# Fitting a nanobody to an acidic helical surface

How can a binder grip a surface crowded with negative charge? Carboxylates are well solvated, so a binder that covers them must replace the water they lose with suitable partners. This site, on a DUF6966 domain-containing protein from *Candidatus Berkiella cookevillensis*, mixes glutamates and aspartates with a few hydrophobic side chains, mostly on helices. The binder is a nanobody.

Target sequence: MCKRRKVTQSEEMIKIIKEIMILIEYDYIGKENRYYKYFEIVLERLNKPHDLKKMVKELRGLFGGMGTFNDFLLHKDLVTLLIEENDRLEEQKENLFSLCEEILGSDFK

Starting nanobody: QVQLVESGGGLVQPGGSLRLSCAASGFIFRLRGFNWYRQVPGQGLEWVTSITRSGIIRYADSVKGRFTVSRDNPKSTVSLQMNSLKPEDTGVYYCMAFGFGRGGGLHWGQGTQVTVSS

Here is the predicted structure of the unmutated complex.
Amino acid sequence: MCKRRKVTQSEEMIKIIKEIMILIEYDYIGKENRYYKYFEIVLERLNKPHDLKKMVKELRGLFGGMGTFNDFLLHKDLVTLLIEENDRLEEQKENLFSLCEEILGSDFK
Amino acid sequence: QVQLVESGGGLVQPGGSLRLSCAASGFIFRLRGFNWYRQVPGQGLEWVTSITRSGIIRYADSVKGRFTVSRDNPKSTVSLQMNSLKPEDTGVYYCMAFGFGRGGGLHWGQGTQVTVSS
């Protein structure tokens, strides 16, 4: 019987964050966007030894209220929203949030 | 105006079942993810489950296999089926609407009490 490797929560978070960064590149500001730069730092930390629960507690600020990553939308230019790309981004925001909640809950044991 | 109203709480014996509902109004229901939280005395606010706009679901380890979340977009409701209830499930259960973008935000209901006692 072949051994099947289970995807870790850190690996799942890396995948979601990479998808979010790809979506941010569609924004007219591109990689200069402050959230892109923030997620680059998070991704680097996830690829090194880390305390995932501690990192997730820091990440909660992305979802802590109005004026955060929660309100960020992708634009093609100063006035034009990227409709399909924003729909994809909203799903990944929800996916990241729920993974963060799962990580904090799973460490409760 | 955004409203979330939880219902279906009550007193139940260990091993029993309850079905909670969250009725939502004042926003486009299908464009939001939803969460259930519970306030357990002495434990703080605990995340229970999430369901995304497309139906991706996650559960806290403490409820996996016993709780089932679902959404009914036409009826603008989210439901939480709670089976095999334990005393540790006692608390006030809150529905939270999770949305992003212009006009988006975090919206909480007022809660419904669930009491599991022998």

Residues are numbered sequentially along each chain, without an antibody numbering scheme. All structures and binding effects here come from computation, not measurement.

At the start, the binder's CDR2 faces the target's acidic stretch from D87 to E102, while CDR3 lies against target F63, F97 and their neighbors. Each step mutates the running best and is compared with it.

## Step 1: R58I

Binder R58, in CDR2, forms salt bridges with target E12 and E102, hydrogen-bonds to N95 and S98, and rests against L99. For binding to the target, R58I is predicted to be very harmful.

The variant has no reliably modelled position on the target. Isoleucine can neither pair with carboxylates nor donate side-chain hydrogen bonds, so the mutation probably removes an anchor. The starting design stays.

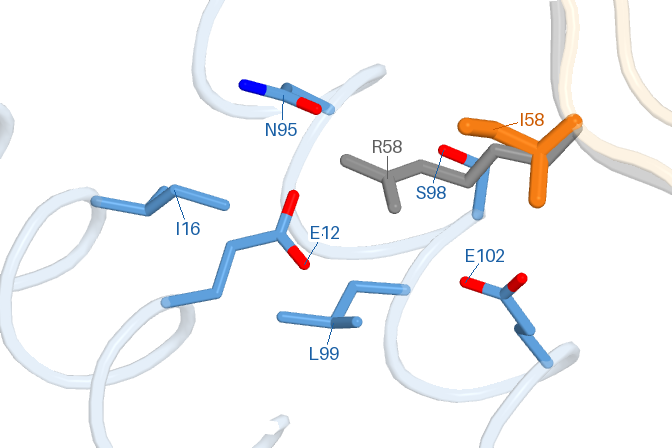
R58I laid onto the earlier design's pose near target E12, N95, S98 and E102, with the old side chain gray, the new one orange and target residues blue. Only one of the repeated predictions is pictured each time, with dashes for its possible hydrogen bonds; a bond that most other predictions lack is treated as absent in the text.

## Step 2: N35F

Binder N35, in CDR1, only grazes target F97. The N35F variant's affinity is estimated to be higher than that of the running best.

F35 lies against target F97 and S98. An aromatic ring likely covers this nonpolar patch better than a short, polar amide can. N35F is carried forward.

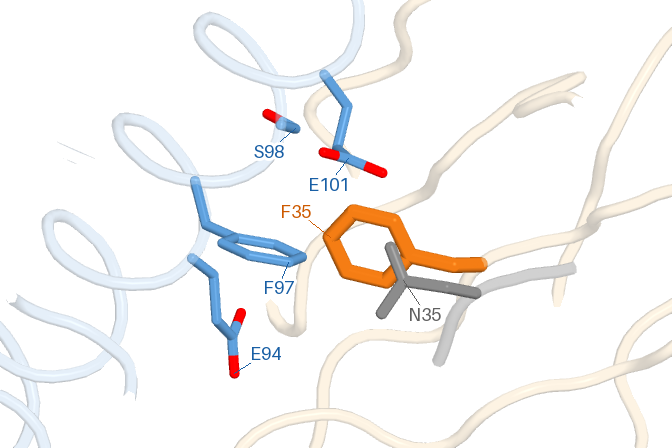
N35F beside target E94, F97, S98 and E101.

## Step 3: G33S

Binder G33, in CDR1, hydrogen-bonds to target E94 through its backbone. With G33S in place, the binder appears in the model to underperform the running best.

S33 touches and hydrogen-bonds to E94, but the neighboring CDR2 contacts shift. Binder S50 and R53 gain polar contacts, while T52 loses its hydrogen bond to target E91 and its contact with E94. Even a small side chain may crowd this junction. G33 stays.

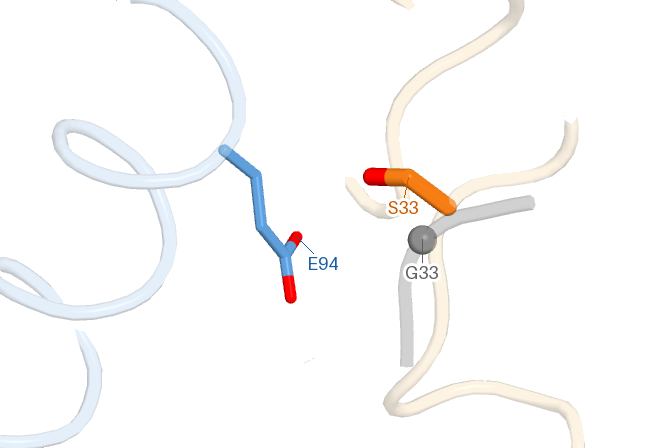
G33S beside target E94.

## Step 4: L106M

Binder L106, in CDR3, makes only marginal contact with target F97. For binding to the target, L106M is expected to be beneficial.

M106 settles against F97. Methionine is longer and more flexible than leucine, which plausibly lets it reach the ring, and its sulfur suits aromatic surfaces. L106M joins N35F in the running best.

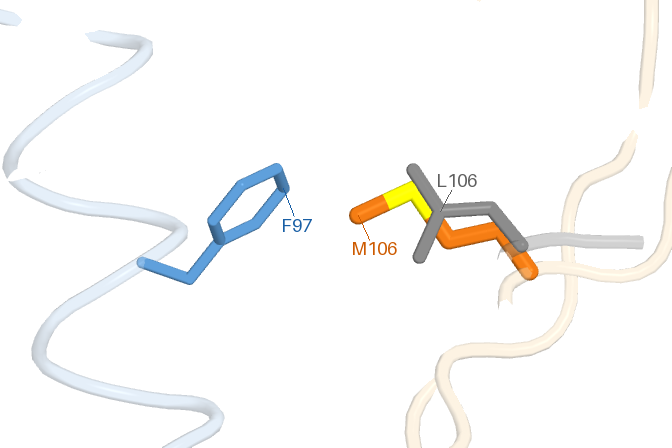
L106M beside target F97.

## Step 5: L31M

Binder L31, in CDR1, brushes target D87 and E94. The L31M variant's estimated affinity is close to that of the running best.

M31 merely skims E94. The substitution is the same as in the previous step, but this position seems to offer no hydrophobic partner. L31 is retained.

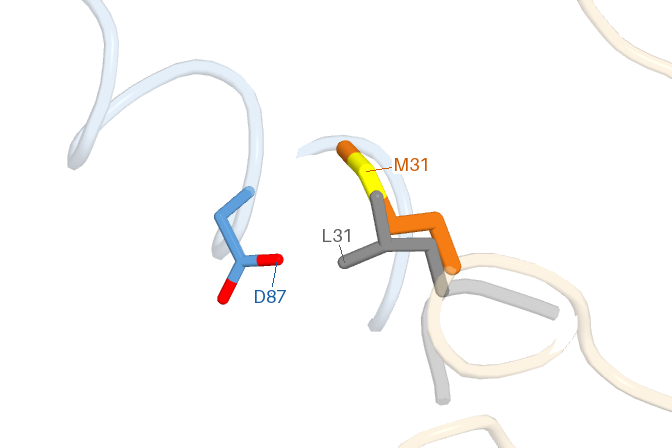
L31M near target D87.

## Step 6: G33S with M106 present

The running best now carries M106, and binder G33 still bonds to target E94 through its backbone. With G33S in place, the modelled binder appears to fall short of the running best.

Serine again bonds to E94, and again binder T52 loses its bond to target E91. Binder S54 also loses its backbone bond to E91. Despite gains elsewhere, the repeat supports the idea that serine disturbs the fit of CDR2. Glycine stays.

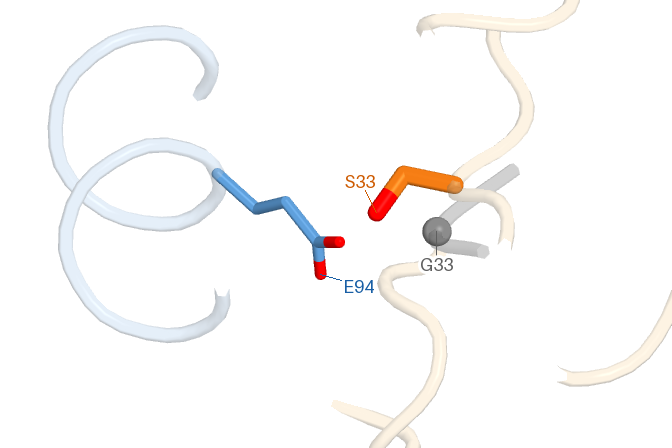
G33S, in the design carrying M106, beside target E94.

## Step 7: R32W

Binder R32, in CDR1, has only a glancing contact with target E94. For binding to the target, R32W is predicted to be harmful.

W32 engages E94 no more closely, so direct contacts do not explain the result. Elsewhere, some polar contacts form while binder T52 loses its bond to target E91 and Y37 loosens against E101. Added bulk or the loss of positive charge near an acidic surface could be responsible. R32W is dropped.

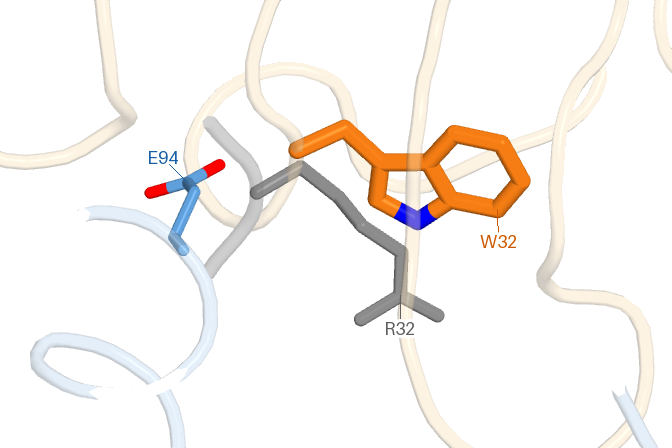
R32W near target E94.

## Step 8: G33S + S54D + G101S

Binder G33 bonds to target E94, S54 in CDR2 bonds to E91 through both backbone and side chain, and G101 in CDR3 grazes N70 and D71. This variant's affinity is estimated to be lower than that of the running best.

D54 puts a carboxylate against target E91 in place of the hydrogen bonds. S33 bonds to E94, and S101 only brushes E90. Charge repulsion is plausible, but G33S is unfavorable even alone, so the blame cannot be assigned. None is kept.

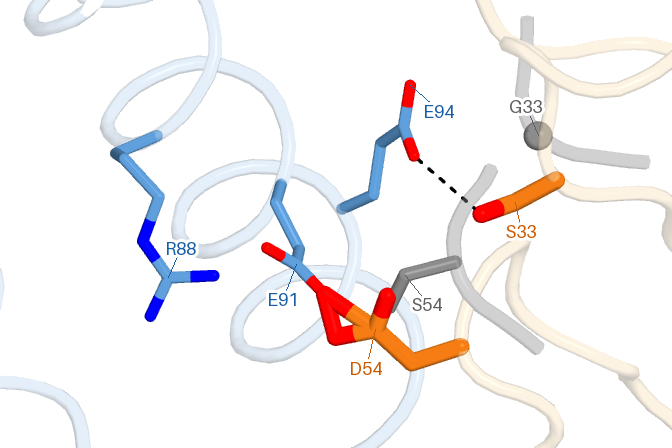
S54D and G33S near target R88, E91 and E94.

## Step 9: G99T

Binder G99, in CDR3, makes a backbone hydrogen bond to target N70. With G99T in place, the binder is predicted to roughly match the running best.

T99 retains only faint contact with N70. Binder R53 loses its salt bridge to target E94 and T52 its bond to E91, while R32 pairs with E90 and the framework reaches target F108 and K109. These changes may offset one another. G99 stays.

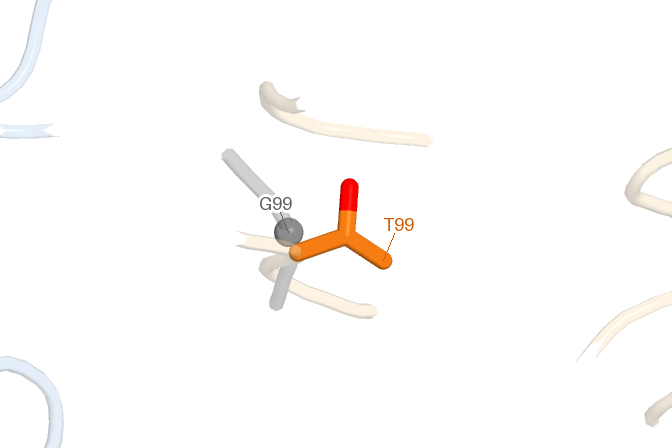
G99T, with no target residue close enough to be drawn.

## Step 10: R32K + I56R + G101S

All three original binder residues touch the target only lightly: R32 at E94, I56 in CDR2 at E91 and N95, and G101 at N70 and D71. For binding to the target, the combination is computed to be beneficial.

R56 forms a salt bridge with target E91 and lies along N95. S101 hydrogen-bonds to D71 and makes a backbone-to-backbone bond with M66, while K32 remains peripheral. Binder S50 gains a bond to target S98, and K64 loses its salt bridge to E102. The new partners suit an acidic surface, although no single mutation can take the credit. All three are carried forward.

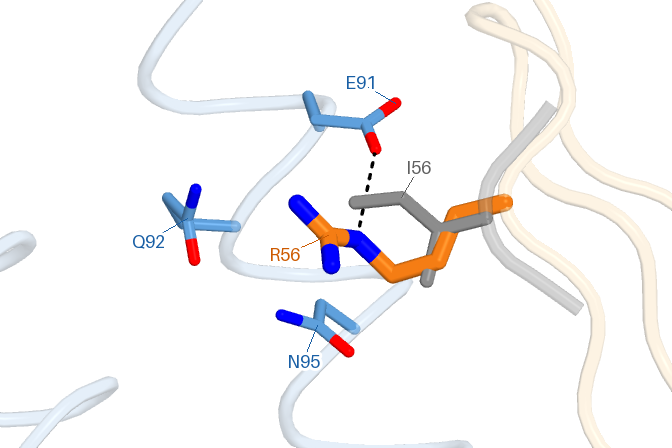
I56R beside target E91, Q92 and N95.

## Step 11: F35Y + S54P + G104Q

Binder F35 rests against target F97 and S98, S54 bonds to E91, and G104 in CDR3 skims the loop from F63 to G65. This variant's estimated affinity is far lower than that of the running best.

Y35 keeps the same partners, P54 gives up the E91 bonds, and Q104 finds no lasting contact. The bonds from binder G33 to target E94 and from T52 to E91 also disappear. Proline lacks both a backbone NH and a hydroxyl, making it a reasonable suspect, but its effect is not isolated. The set is discarded.

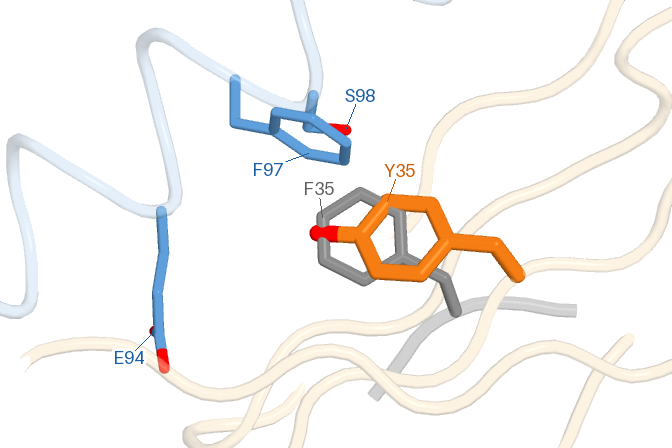
F35Y beside target E94, F97 and S98.

## Step 12: R56K

Binder R56 pairs with target E91 and lies along N95. With R56K in place, the binder appears about equal to the running best in predicted affinity.

K56 keeps the N95 contact but loses the salt bridge, and binder S101 loses its bond to target D71. That particular bridge therefore seems dispensable when a long, positive side chain remains. R56 is retained.

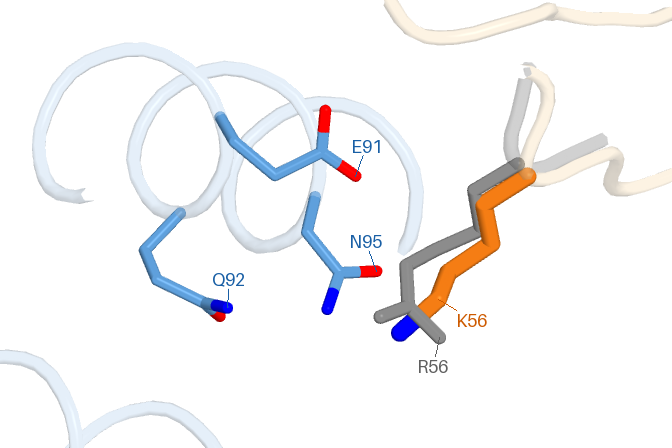
R56K beside target E91, Q92 and N95.

## Step 13: G99S

In the current running best, binder G99 only brushes target N70. For binding to the target, G99S is expected to be harmful.

S99 gains a backbone bond to N70, but binder S101 loses its bonds to target M66 and D71. The loop may be shifting unfavorably. Since the larger threonine is tolerated here in an earlier design, simple crowding is a poor explanation. G99 stays.

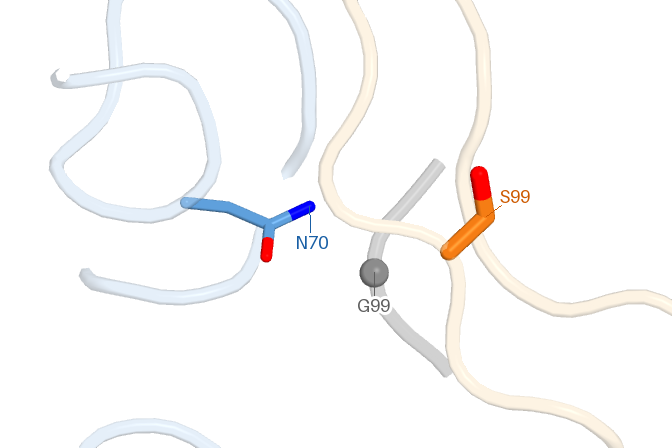
G99S beside target N70.

## Step 14: S101A

Binder S101 bonds to the backbone of target M66 and to D71. The S101A variant's affinity is estimated to be close to that of the running best.

A101 loses these bonds and just grazes D71, while binder K64 regains its salt bridge to target E102. The serine's bonds are apparently modest or replaceable, so their loss may not fully explain the previous step. S101 is retained.

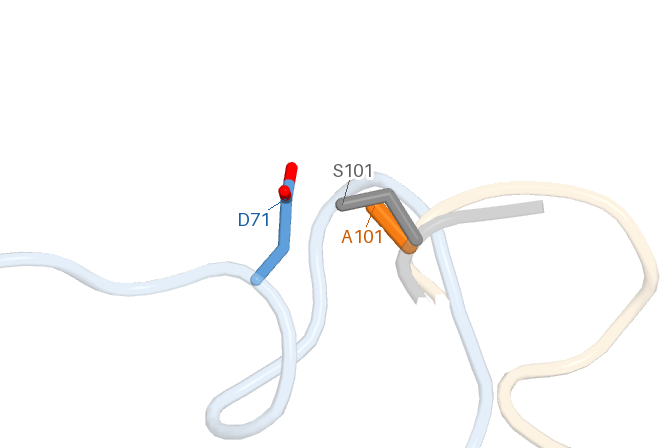
S101A near target D71.

## Step 15: S50H + R53E + G104Q

In CDR2, binder S50 bonds to target S98, and R53 forms salt bridges with D87 and E94 while lying against E90 and E91. Binder G104 skims target F63 to G65. With these mutations in place, the modelled binder appears to fall far below the running best.

H50 keeps the S98 bond, and Q104 only brushes N70 and D71. E53 retains a backbone bond to E94 but loses the salt bridges and places negative charge beside E90 and E94. Binder G33 and T52 lose their hydrogen bonds too. Charge reversal is the likeliest cause, though the other mutations may contribute. None is kept.

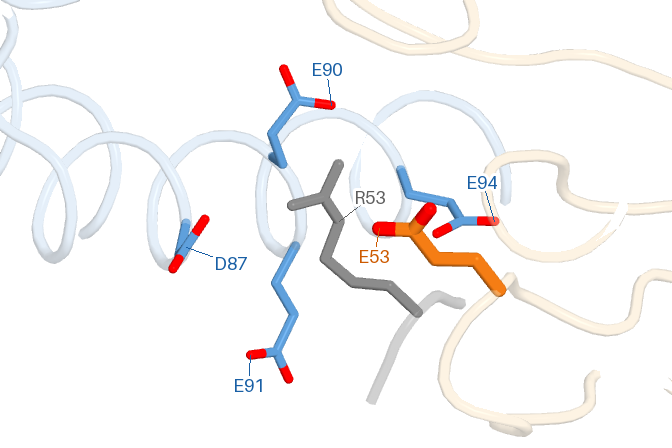
R53E among target D87, E90, E91 and E94.

## Step 16: L31R

Binder L31 still sits at the fringe of target D87 and E94. For binding to the target, L31R is predicted to make little difference.

R31 grazes E94 without forming a salt bridge, and binder S101 loses its bond to target D71. Positive charge near an acidic patch is apparently not enough by itself. L31 stays.

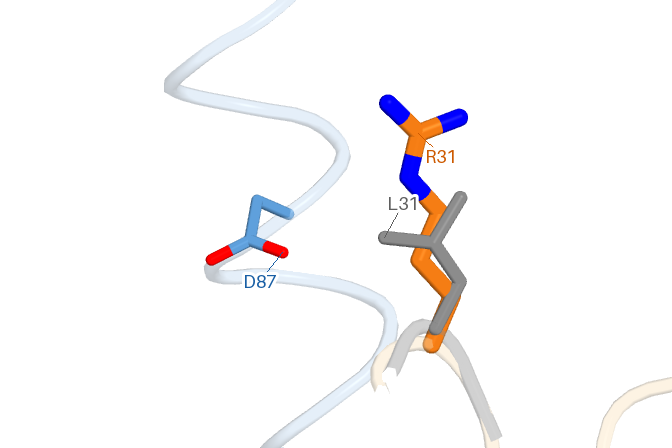
L31R near target D87.

## Step 17: G33S + S54A + R58S

Binder G33 bonds to target E94, S54 bonds to E91, and R58 bridges E12 and E102 while contacting N95, S98 and L99. This variant's affinity is estimated to be far lower than that of the running best.

S33 bonds to E94, A54 loses the E91 bonds, and S58 bonds to S98 but forms no salt bridge. Binder R56 now pairs with target E12, while T52 loses its hold on E91 and E94. The result agrees with the separate tests at positions 33 and 58, without showing each mutation's share. The set is discarded.

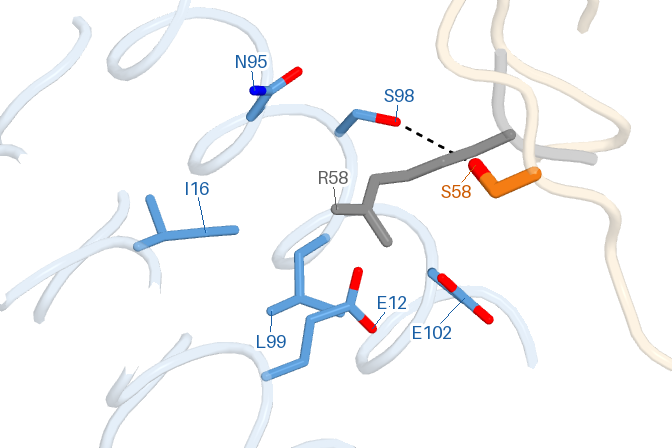
R58S near target E12, N95, S98, L99 and E102.

## The final design

The overall best is the design from step 10, carrying R32K + N35F + I56R + G101S + L106M. It is predicted to bind far better than the starting nanobody, and its interface is modelled with confidence.

Final sequence: QVQLVESGGGLVQPGGSLRLSCAASGFIFRLKGFFWYRQVPGQGLEWVTSITRSGRIRYADSVKGRFTVSRDNPKSTVSLQMNSLKPEDTGVYYCMAFGFSRGGGMHWGQGTQVTVSS

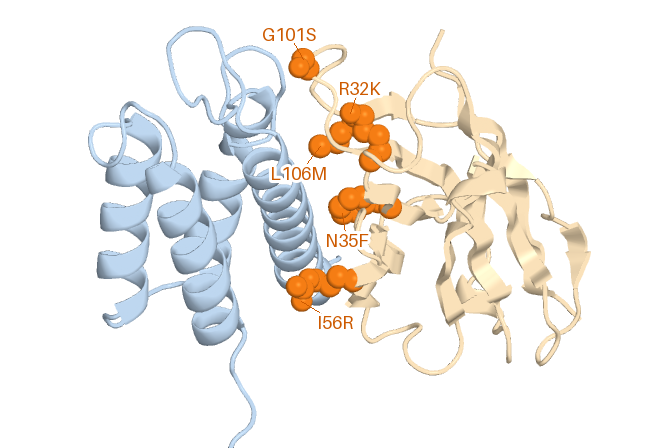
The final complex, with the target pale blue, the binder pale orange and the side chains that differ from the start shown as orange spheres.

## What this target wants from a binder

The predictions favor positive charge placed where it can reach the target's carboxylates. Binder R58, spanning target E12 and E102, has the clearest support. Binder R53, paired with target D87 and E94, also looks important, although it is only changed alongside other residues. Position 56 accepts arginine or lysine.

They also favor hydrophobic cover for target F97, supplied by binder F35 and M106 alongside F98. Around target E91 and E94, the preferred arrangement is glycine at binder position 33 and small hydrogen-bonding side chains at 52 and 54. In the framework, binder Y37 and W47 lie against target E101, with W47 also reaching E102. Binder position 31 is tolerant, and 101 accepts serine or alanine.

The predictions argue against removing R58 and against serine at 33 or tryptophan at 32, as well as serine at 99 in the final design. On evidence from combined mutations only, they also disfavor acidic residues at 53 or 54 and proline at 54. A new hydrogen bond is best judged by what happens to the rest of the interface when it forms.